A tryptophan on a short stretch of helix marked one end of the binding site on the target, a DUF2750 domain-containing protein from Geodermatophilaceae. From there the site extended along a strand flanked by acidic loops.

Target sequence: MPFSRLERVAANKVRDAAFFPRVAEQGRCFTWGTDEGITPWEDRNGDTLLPFWPDEVSASSENQDDVEPGEKVLERPLDELGGSLRRWVDADVGIAVHPVDGNIAGTYSVREFATRLLHAVPADQRDSAQWVKDLAALARVLP

Starting minibinder, 65 residues: MRWDFRRGRYRVRLTLTSDGRFAAAVYREPTERERRRPYRRRSAVFISDLSLEQVLAILERYLGA

Predicted starting complex, target first:
Amino acid sequence: MPFSRLERVAANKVRDAAFFPRVAEQGRCFTWGTDEGITPWEDRNGDTLLPFWPDEVSASSENQDDVEPGEKVLERPLDELGGSLRRWVDADVGIAVHPVDGNIAGTYSVREFATRLLHAVPADQRDSAQWVKDLAALARVLP
Amino acid sequence: MRWDFRRGRYRVRLTLTSDGRFAAAVYREPTERERRRPYRRRSAVFISDLSLEQVLAILERYLGA
């Protein structure tokens, strides 16, 4: 049974709001890909999106019907992801947060994603890890 | 700087990043099921931090055969 537009918007907002604190606390998130790289999504405008989920079950539930040989859920520790985000900032890609049945909770530029993730880190932890420094470098907005 | 290459079922989008390296997004022709979904167009692979040699290997793998 299809959800109403208002119900879908509300569900997306809940997933979006919950994603960043959960990922910042647990220190990792999840995507799909192979040993070579991430399986990207392409939206209707032709823009490339890299999808991320807050847990393995959520990720595995989303791509069940279209798995190619060698594709699997990939855990992305923030210690590795921070450097990746810095490399992606000018690679013409965006970030799709917590898709469910093709409904993306939020779509962000790399800088917007880094900013939201950084703001979910407790203030007393923001000077402790390299990935936090990587996010801080990305979070600076330039006109 | 960005380049698009296409042959057969694949298209490769290359981007030169500011560190002098490359990112590649490889797209394949979507299945009928994928065409019906707004945000689940399955591409083959996205790879970043590539050297030119690695880019040439990607182009050969997906477009040269």

All structures and outcomes below came from computed models and comparisons between them, and none was measured. Each variant introduced substitutions into the parent, meaning the best binder design up to that point.

## Variant 1: T15I+T17L+V45F+S48F

In the starting binder, T15 rested on target A91, T17 on target D90 and A91, and V45 on target E36 and G37, while S48 hydrogen-bonded to the target's helical tryptophan, W88. For T15I+T17L+V45F+S48F, predicted affinity was lower than the parent's. The complex could not be modelled reliably, so no contacts were available to explain the loss.

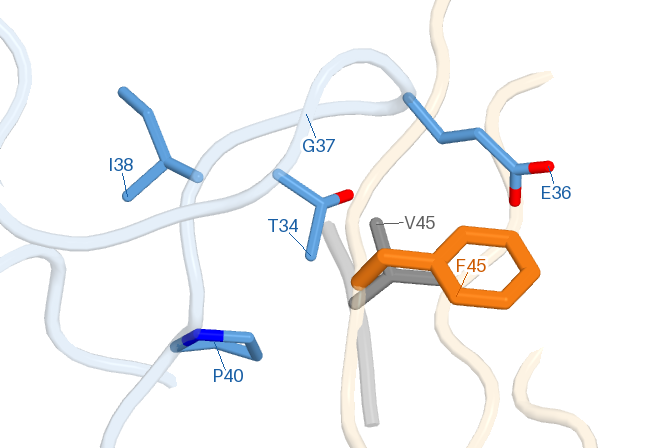
Binder V45F, with the old side chain in gray and the new in orange, beside target E36, G37 and I38 in blue. Only one of the repeated predictions is pictured each time, with dashes for its possible hydrogen bonds; the discussion ignores those that don't recur across predictions.

## Variant 2: R2D+V45F

R2D+V45F reversed the charge of binder R2, which formed a salt bridge with target D92, and enlarged the valine lying against target E36 and G37. Here predicted binding dropped sharply. No dependable pose emerged, although repulsion between the new aspartate and target D92 was a plausible contributor.

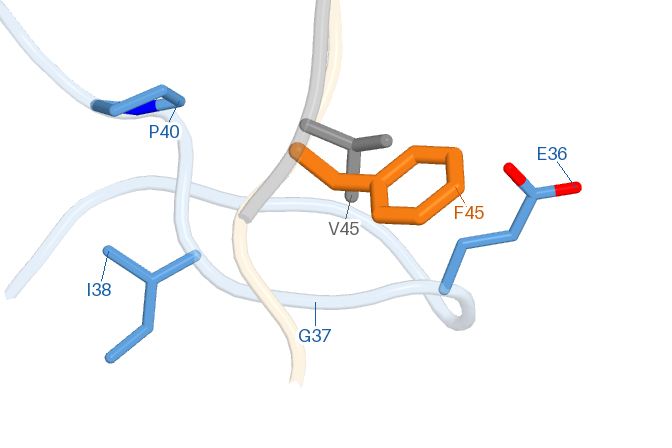
Binder V45F beside target E36, G37, I38 and P40.

## Variant 3: S43N+F46L

Binder S43 lay against target P40 and shared a backbone hydrogen bond with it. Binder F46 bonded likewise to target I38, its ring occupying a pocket of target P40, L50, W88 and V93. S43N+F46L was expected to lower affinity. The binder's placement became uncertain, perhaps because leucine filled less of the pocket or asparagine crowded the loop.

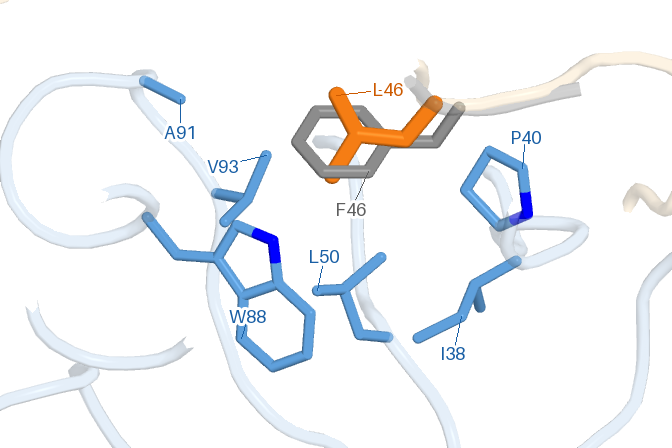
Binder F46L among target P40, L50, W88 and V93.

## Variant 4: Y39F+R41E+F46Q+R61V

Besides the pocket residue F46, this variant replaced binder Y39, which touched target W41; R41, backbone-bonded to target E42; and R61, paired with target E36. After Y39F+R41E+F46Q+R61V, the binder showed a large loss in predicted affinity and had no reliable pose. Losing positive charge near an acidic surface and placing an amide in a nonpolar pocket could both have contributed.

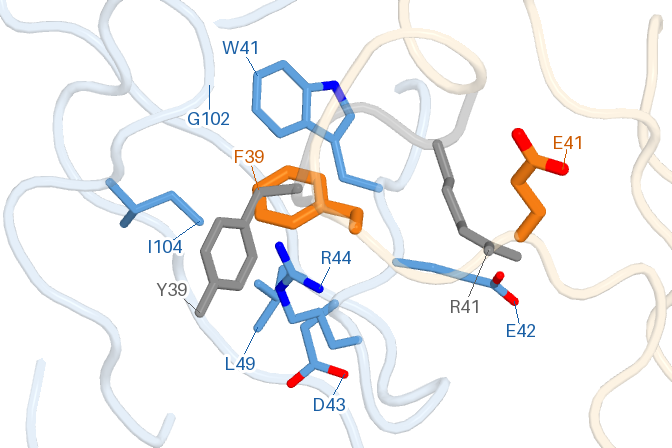
Binder Y39F and R41E near target W41, E42 and D43.

## Variant 5: S43G

The parent was still the starting design when S43G removed the serine side chain beside target P40. The direction of predicted binding was steeply upward, and this variant became the parent. Glycine kept the backbone bond to target P40. Binder Y27 gained contact with that proline and binder R41 with target W41, while binder R42 lost its salt bridge to target E71. Being small and able to adopt unusual backbone angles, glycine probably let the loop settle into a better fit.

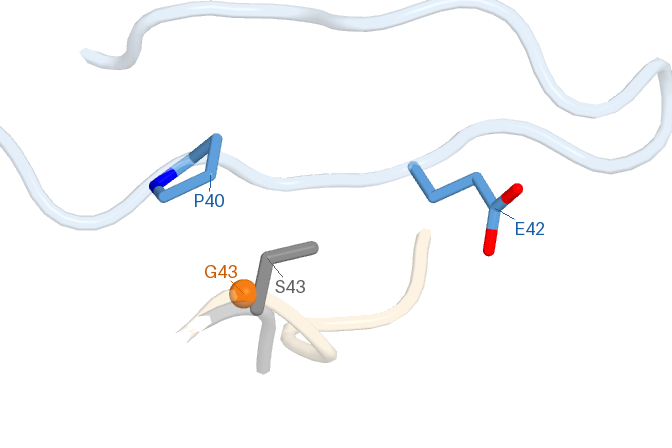
Binder S43G beside target P40 and E42.

## Variant 6: Y39V+R41K+R42N+S48A

In the new parent, Y39 lacked a steady partner, R42 lay on target E42, and S48 bonded to target W88. Binder R41 touched target T39 and W41, bonded to the backbone of target D66 and paired with target E71. With Y39V+R41K+R42N+S48A in place, predicted binding rose, and all four substitutions were carried forward.

Binder V39 and K41 both met target W41, and the lysine also touched target Q64 and formed a salt bridge with target E62. Binder N42 and A48 only grazed the former partners. Elsewhere, binder R28 gained a salt bridge to target D66, and R13 lost one to target D92. Better packing around target W41 may have helped, but no substitution was tested alone.

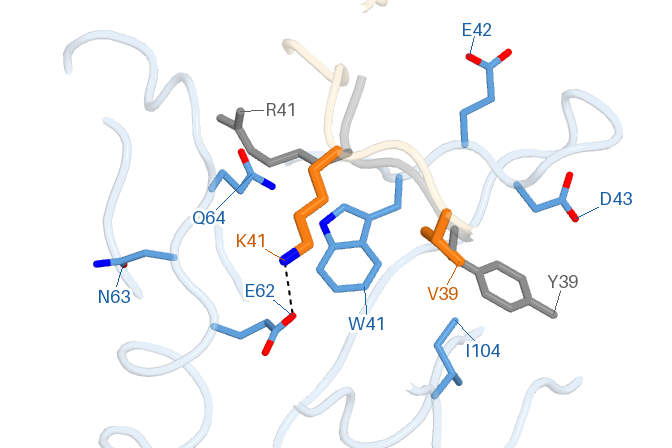
Binder R41K and Y39V near target W41, E62 and Q64.

## Variant 7: R13K+E34A+P38N+F46L

Binder R13 and P38 bonded to the backbones of target G46 and R44, respectively, E34 lay near the like charges of target D65 and D66, and F46 filled the pocket. Variant R13K+E34A+P38N+F46L had far lower predicted affinity than the parent. Binder K13 turned to target T48 and D92, A34 made no lasting contact, and N38 lost the backbone bond. Leucine reached the same residues as phenylalanine but presumably filled the space less fully.

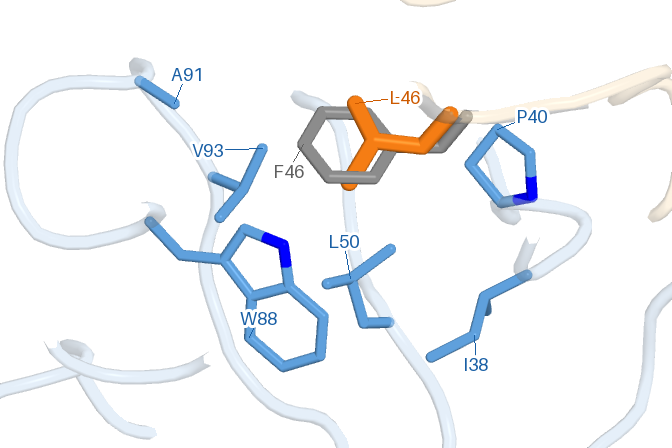
Binder F46L with target I38, P40, L50, W88 and V93.

## Variant 8: I58L

I58L altered a residue in the binder's second helix that had no persistent target contact. Here modelled binding held steady, and the parent was retained. Leucine also stayed clear of the target, which probably explained the lack of effect despite some rearranged contacts elsewhere.

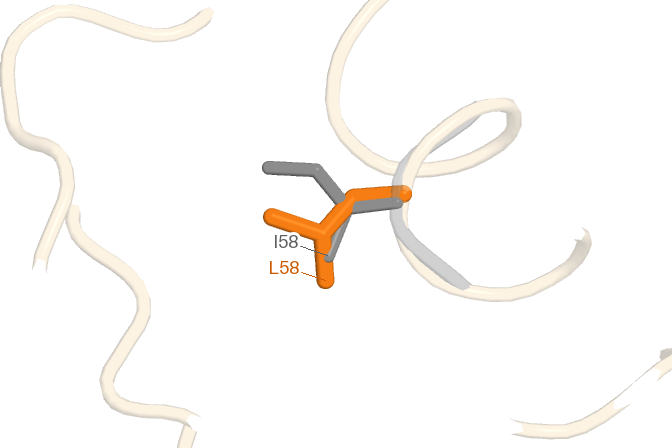
Binder I58L, with no target residue close enough to be drawn.

## Variant 9: T15V+I47V

Binder strand residues T15 and I47 rested on target A91 and E36, respectively. T15V+I47V was expected to leave affinity intact and was not adopted. Binder V15 preserved the contact with target A91, whereas V47 only brushed target E36 and G37. Valine resembles threonine in shape, so the hydroxyl appeared dispensable.

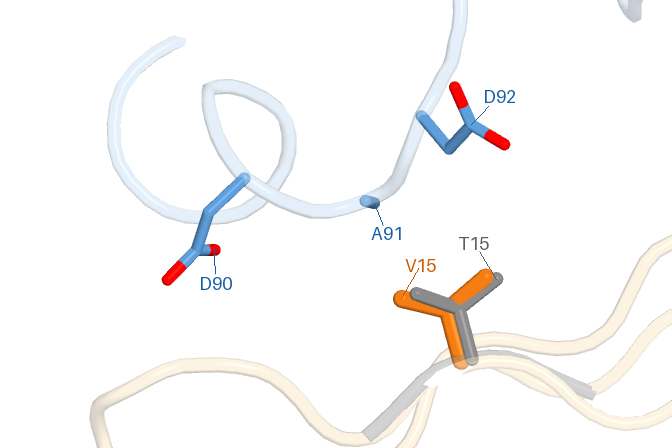
Binder T15V beside target D90, A91 and D92.

## Variant 10: R2D+T17D+P38R+V45F

In the parent, R2 paired with target D92, T17 touched target D90 and A91, P38 bonded to the backbone of target R44, and V45 covered target E36 and G37. After R2D+T17D+P38R+V45F, the binder showed a large computed loss in affinity. Binder D2, D17 and R38 faced like charges at target D92, D90 and R44, respectively, and binder S18 lost its hydrogen bonds to target D90. Repulsion was a likely cause, although binder F45, which kept the valine's partners, could not be excluded.

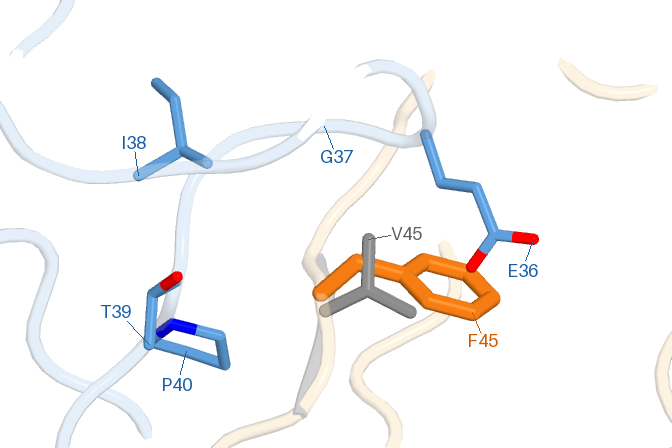
Binder V45F alongside target E36, G37, I38 and T39.

## Variant 11: R9H+Y27R+R35E+N42Y

Binder Y27 lay on target P40 and E42 and hydrogen-bonded to target T48. Binder R9 and N42 only skimmed target E68 and E42, respectively, and binder R35 had no steady partner. For R9H+Y27R+R35E+N42Y, the predicted direction of binding was sharply downward. Binder Y42 leaned on target E42, and R27 formed a salt bridge with that glutamate but gave up target P40 and T48. Binder K41 also lost its salt bridge to target E62. The new ion pair may have been a poor exchange for aromatic packing.

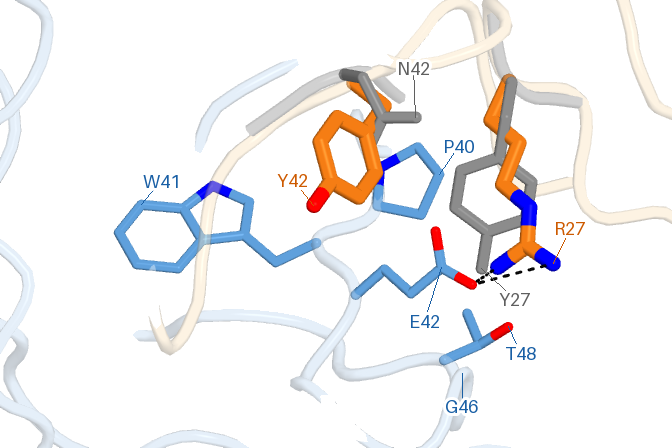
Binder Y27R and N42Y near target P40, E42 and T48.

## Variant 12: R40N

Binder R40 lay against target E42, their backbones joined by a hydrogen bond. With R40N in place, predicted binding fell. Asparagine preserved both interactions, and binder R13 gained a salt bridge to target E42, so the contacts did not explain the decline. Weaker long-range attraction to the acidic site was one possibility.

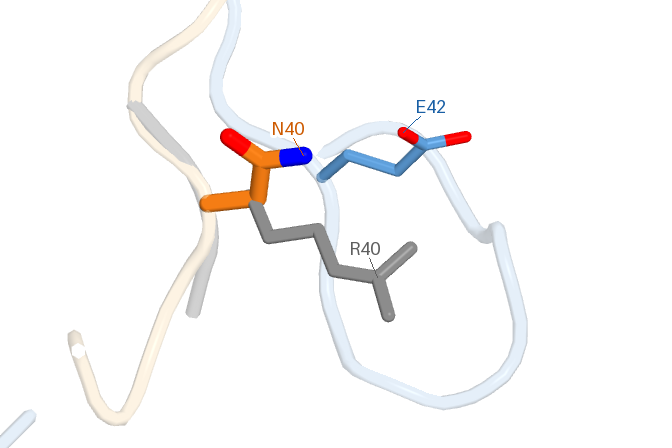
Binder R40N beside target E42.

## Variant 13: E34D

E34D shortened an acidic side chain in the binder's first helix, close to target D65 and D66. The variant's predicted affinity was similar to that of the parent, which was kept. Aspartate still faced the like charge of target D66, whose salt bridge passed from binder R28 to binder R37. The electrostatic balance probably changed little.

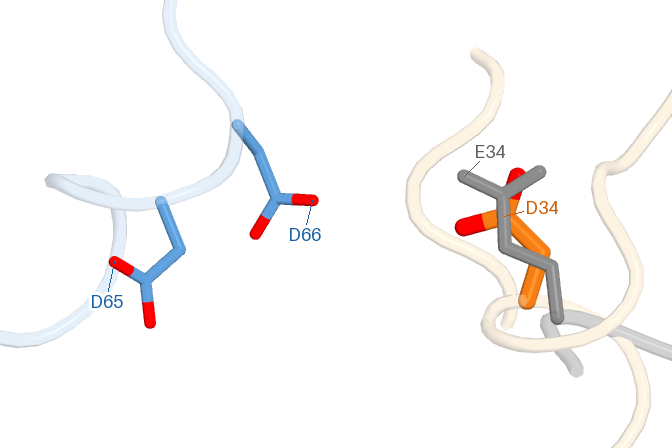
Binder E34D near target D65 and D66.

## Variant 14: Y27F+R35A+A44G+F46R

Y27F+R35A+A44G+F46R replaced the tyrosine over target P40, E42 and T48, an arginine without steady contacts, an alanine grazing target T39, P40 and E71, and the pocket phenylalanine. Here predicted binding fell steeply, and the binder could not be placed with confidence. The cost of burying a charged arginine in the nonpolar pocket seemed the likeliest explanation, though it was not isolated.

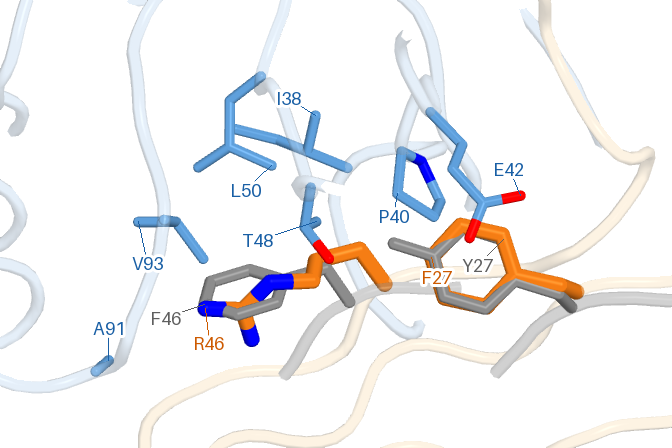
Binder F46R and Y27F among target P40, E42, T48, L50 and V93.

## Variant 15: Y27F+R37A

Binder Y27 covered target P40 and E42 and hydrogen-bonded to target T48, while binder R37 made only glancing contact with target R44 and D101. Y27F+R37A was expected to raise affinity, and the variant became the parent. Binder F27 lost the hydrogen bond but nestled against target P40, W41, E42 and T48, whereas A37 remained peripheral. Binder R13 gained a salt bridge to target E42, V39 reached target G102, and K41 bonded to the backbone of target E62. The ring may have seated better without its hydroxyl, but the credit belonged to the pair.

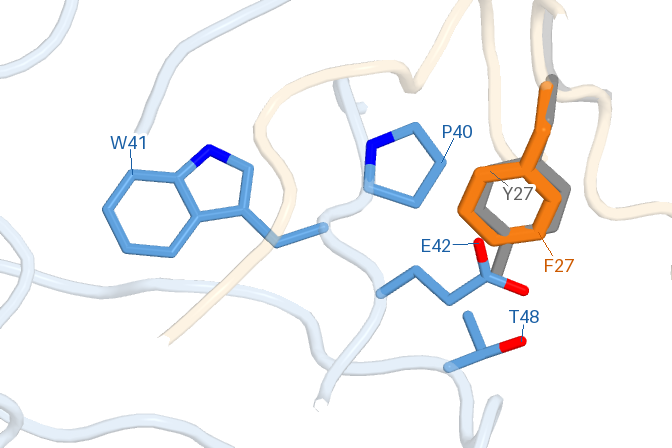
Binder Y27F with target P40, W41, E42 and T48.

## Variant 16: T17Q+I58L

Binder T17 touched target D90 and A91, and binder I58 had no regular partner. After T17Q+I58L, the binder showed parity in predicted affinity with the parent, and neither substitution was kept. Glutamine hydrogen-bonded to target D90 and the backbone of target R87, while leucine remained uninvolved. The new bonds may merely have repaid the cost of displacing water and ordering a longer side chain.

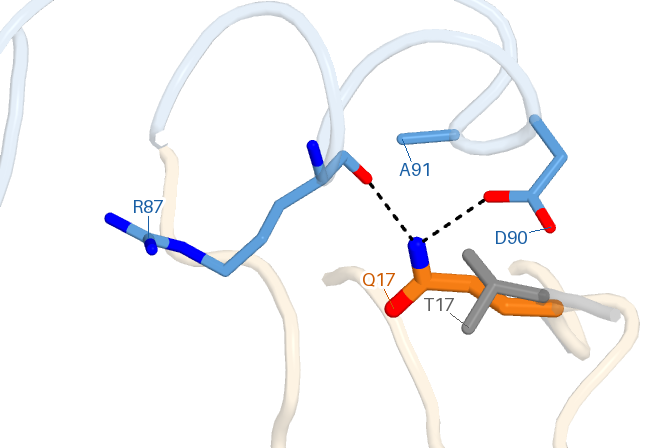
Binder T17Q near target R87, D90 and A91.

## Variant 17: R13K+V39I+V45F+F46N

In the parent, R13 engaged target E42, G46 and T48, V39 touched target W41 and G102, V45 lay on target E36 and G37, and F46 occupied the pocket. R13K+V39I+V45F+F46N sent predicted binding sharply downward. Binder K13 kept the same partners, I39 stayed on target W41, and F45 retained only target G37. Binder N46 held its backbone bond but no longer reached target W88 or V93, suggesting that an underfilled pocket contributed to the loss.

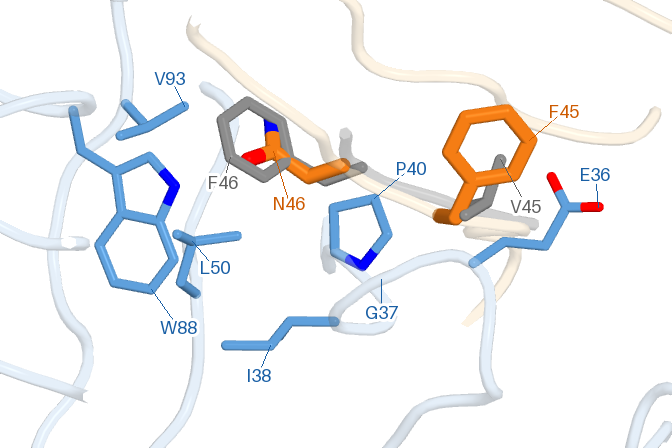
Binder F46N and V45F near target G37, P40, L50, W88 and V93.

## Variant 18: R2F+K41F

Binder R2 and K41 formed salt bridges with target D92 and E62, respectively, and the lysine also bonded to that glutamate's backbone and leaned on target W41. With R2F+K41F in place, modelled binding fell. Binder F2 scarcely reached target D92, and F41 kept only the contact with target W41. Aromatic surface apparently could not replace the lost charge pairs.

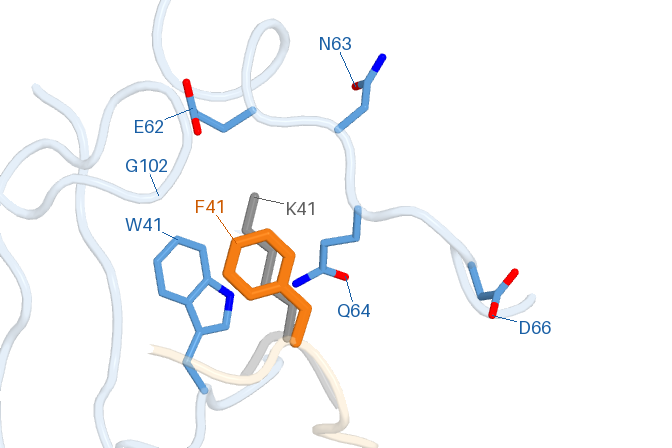
Binder K41F near target W41, E62, N63 and Q64.

## Variant 19: G43L+F46V

G43L+F46V enlarged the glycine that was backbone-bonded to target P40 and shrank the residue lodged among target P40, L50, W88 and V93. Predicted affinity was far lower than the parent's, and no trustworthy pose was obtained. Leucine may have obstructed the loop, and valine was probably too short for the pocket.

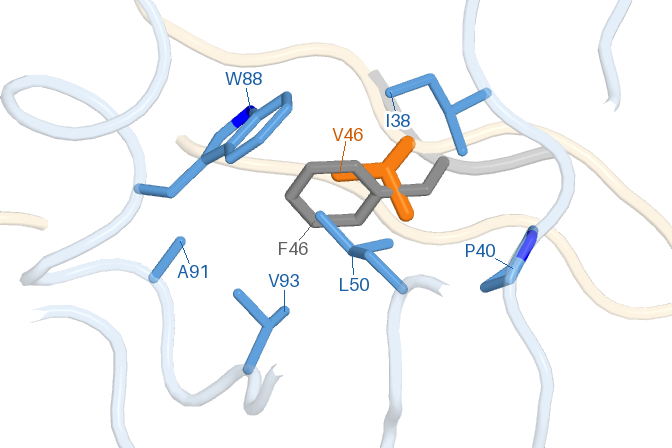
Binder F46V among target P40, L50, W88 and V93.

## The resulting design and the target's preferences

The best design overall was variant 15, which differed from the start by Y27F+R37A+Y39V+R41K+R42N+S43G+S48A. Its interface was modelled with confidence, and its predicted binding was far better than that of the starting design.

Final sequence: MRWDFRRGRYRVRLTLTSDGRFAAAVFREPTERERRAPVRKNGAVFIADLSLEQVLAILERYLGA

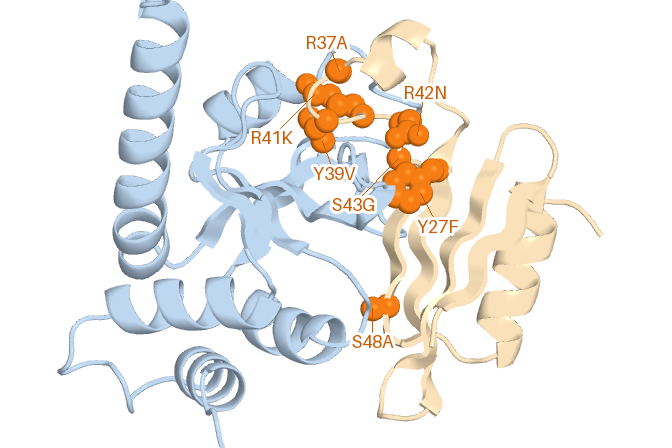
The final complex, with the target in pale blue, the binder in pale orange and the side chains that differ from the start as orange spheres.

The predictions favored a binder whose backbone paired with target I38, P40 and E42 through binder positions 46, 43 and 40. Glycine suited position 43 and gave the only gain traceable to a single substitution. Phenylalanine suited position 46, in the pocket of target P40, L50, W88 and V93. Every variant that replaced it fared worse, although each carried other substitutions. A second phenylalanine at binder position 27, over target P40, and a valine at 39, against target W41, both arrived in favorable combinations.

Around this core, the models favored positive side chains facing the acidic surface: binder R2 at target D92, binder R11, R13 and R40 near target E42, and binder K41 at target E62. Binder positions 15, 34, 47 and 58 tolerated conservative substitutions, and 17 accepted glutamine. On the less direct evidence of combined substitutions, the features to avoid in the binder were acids facing target D90 and D92, arginine at 27, bulk at 43 or 45, and a smaller, polar or charged side chain at 46.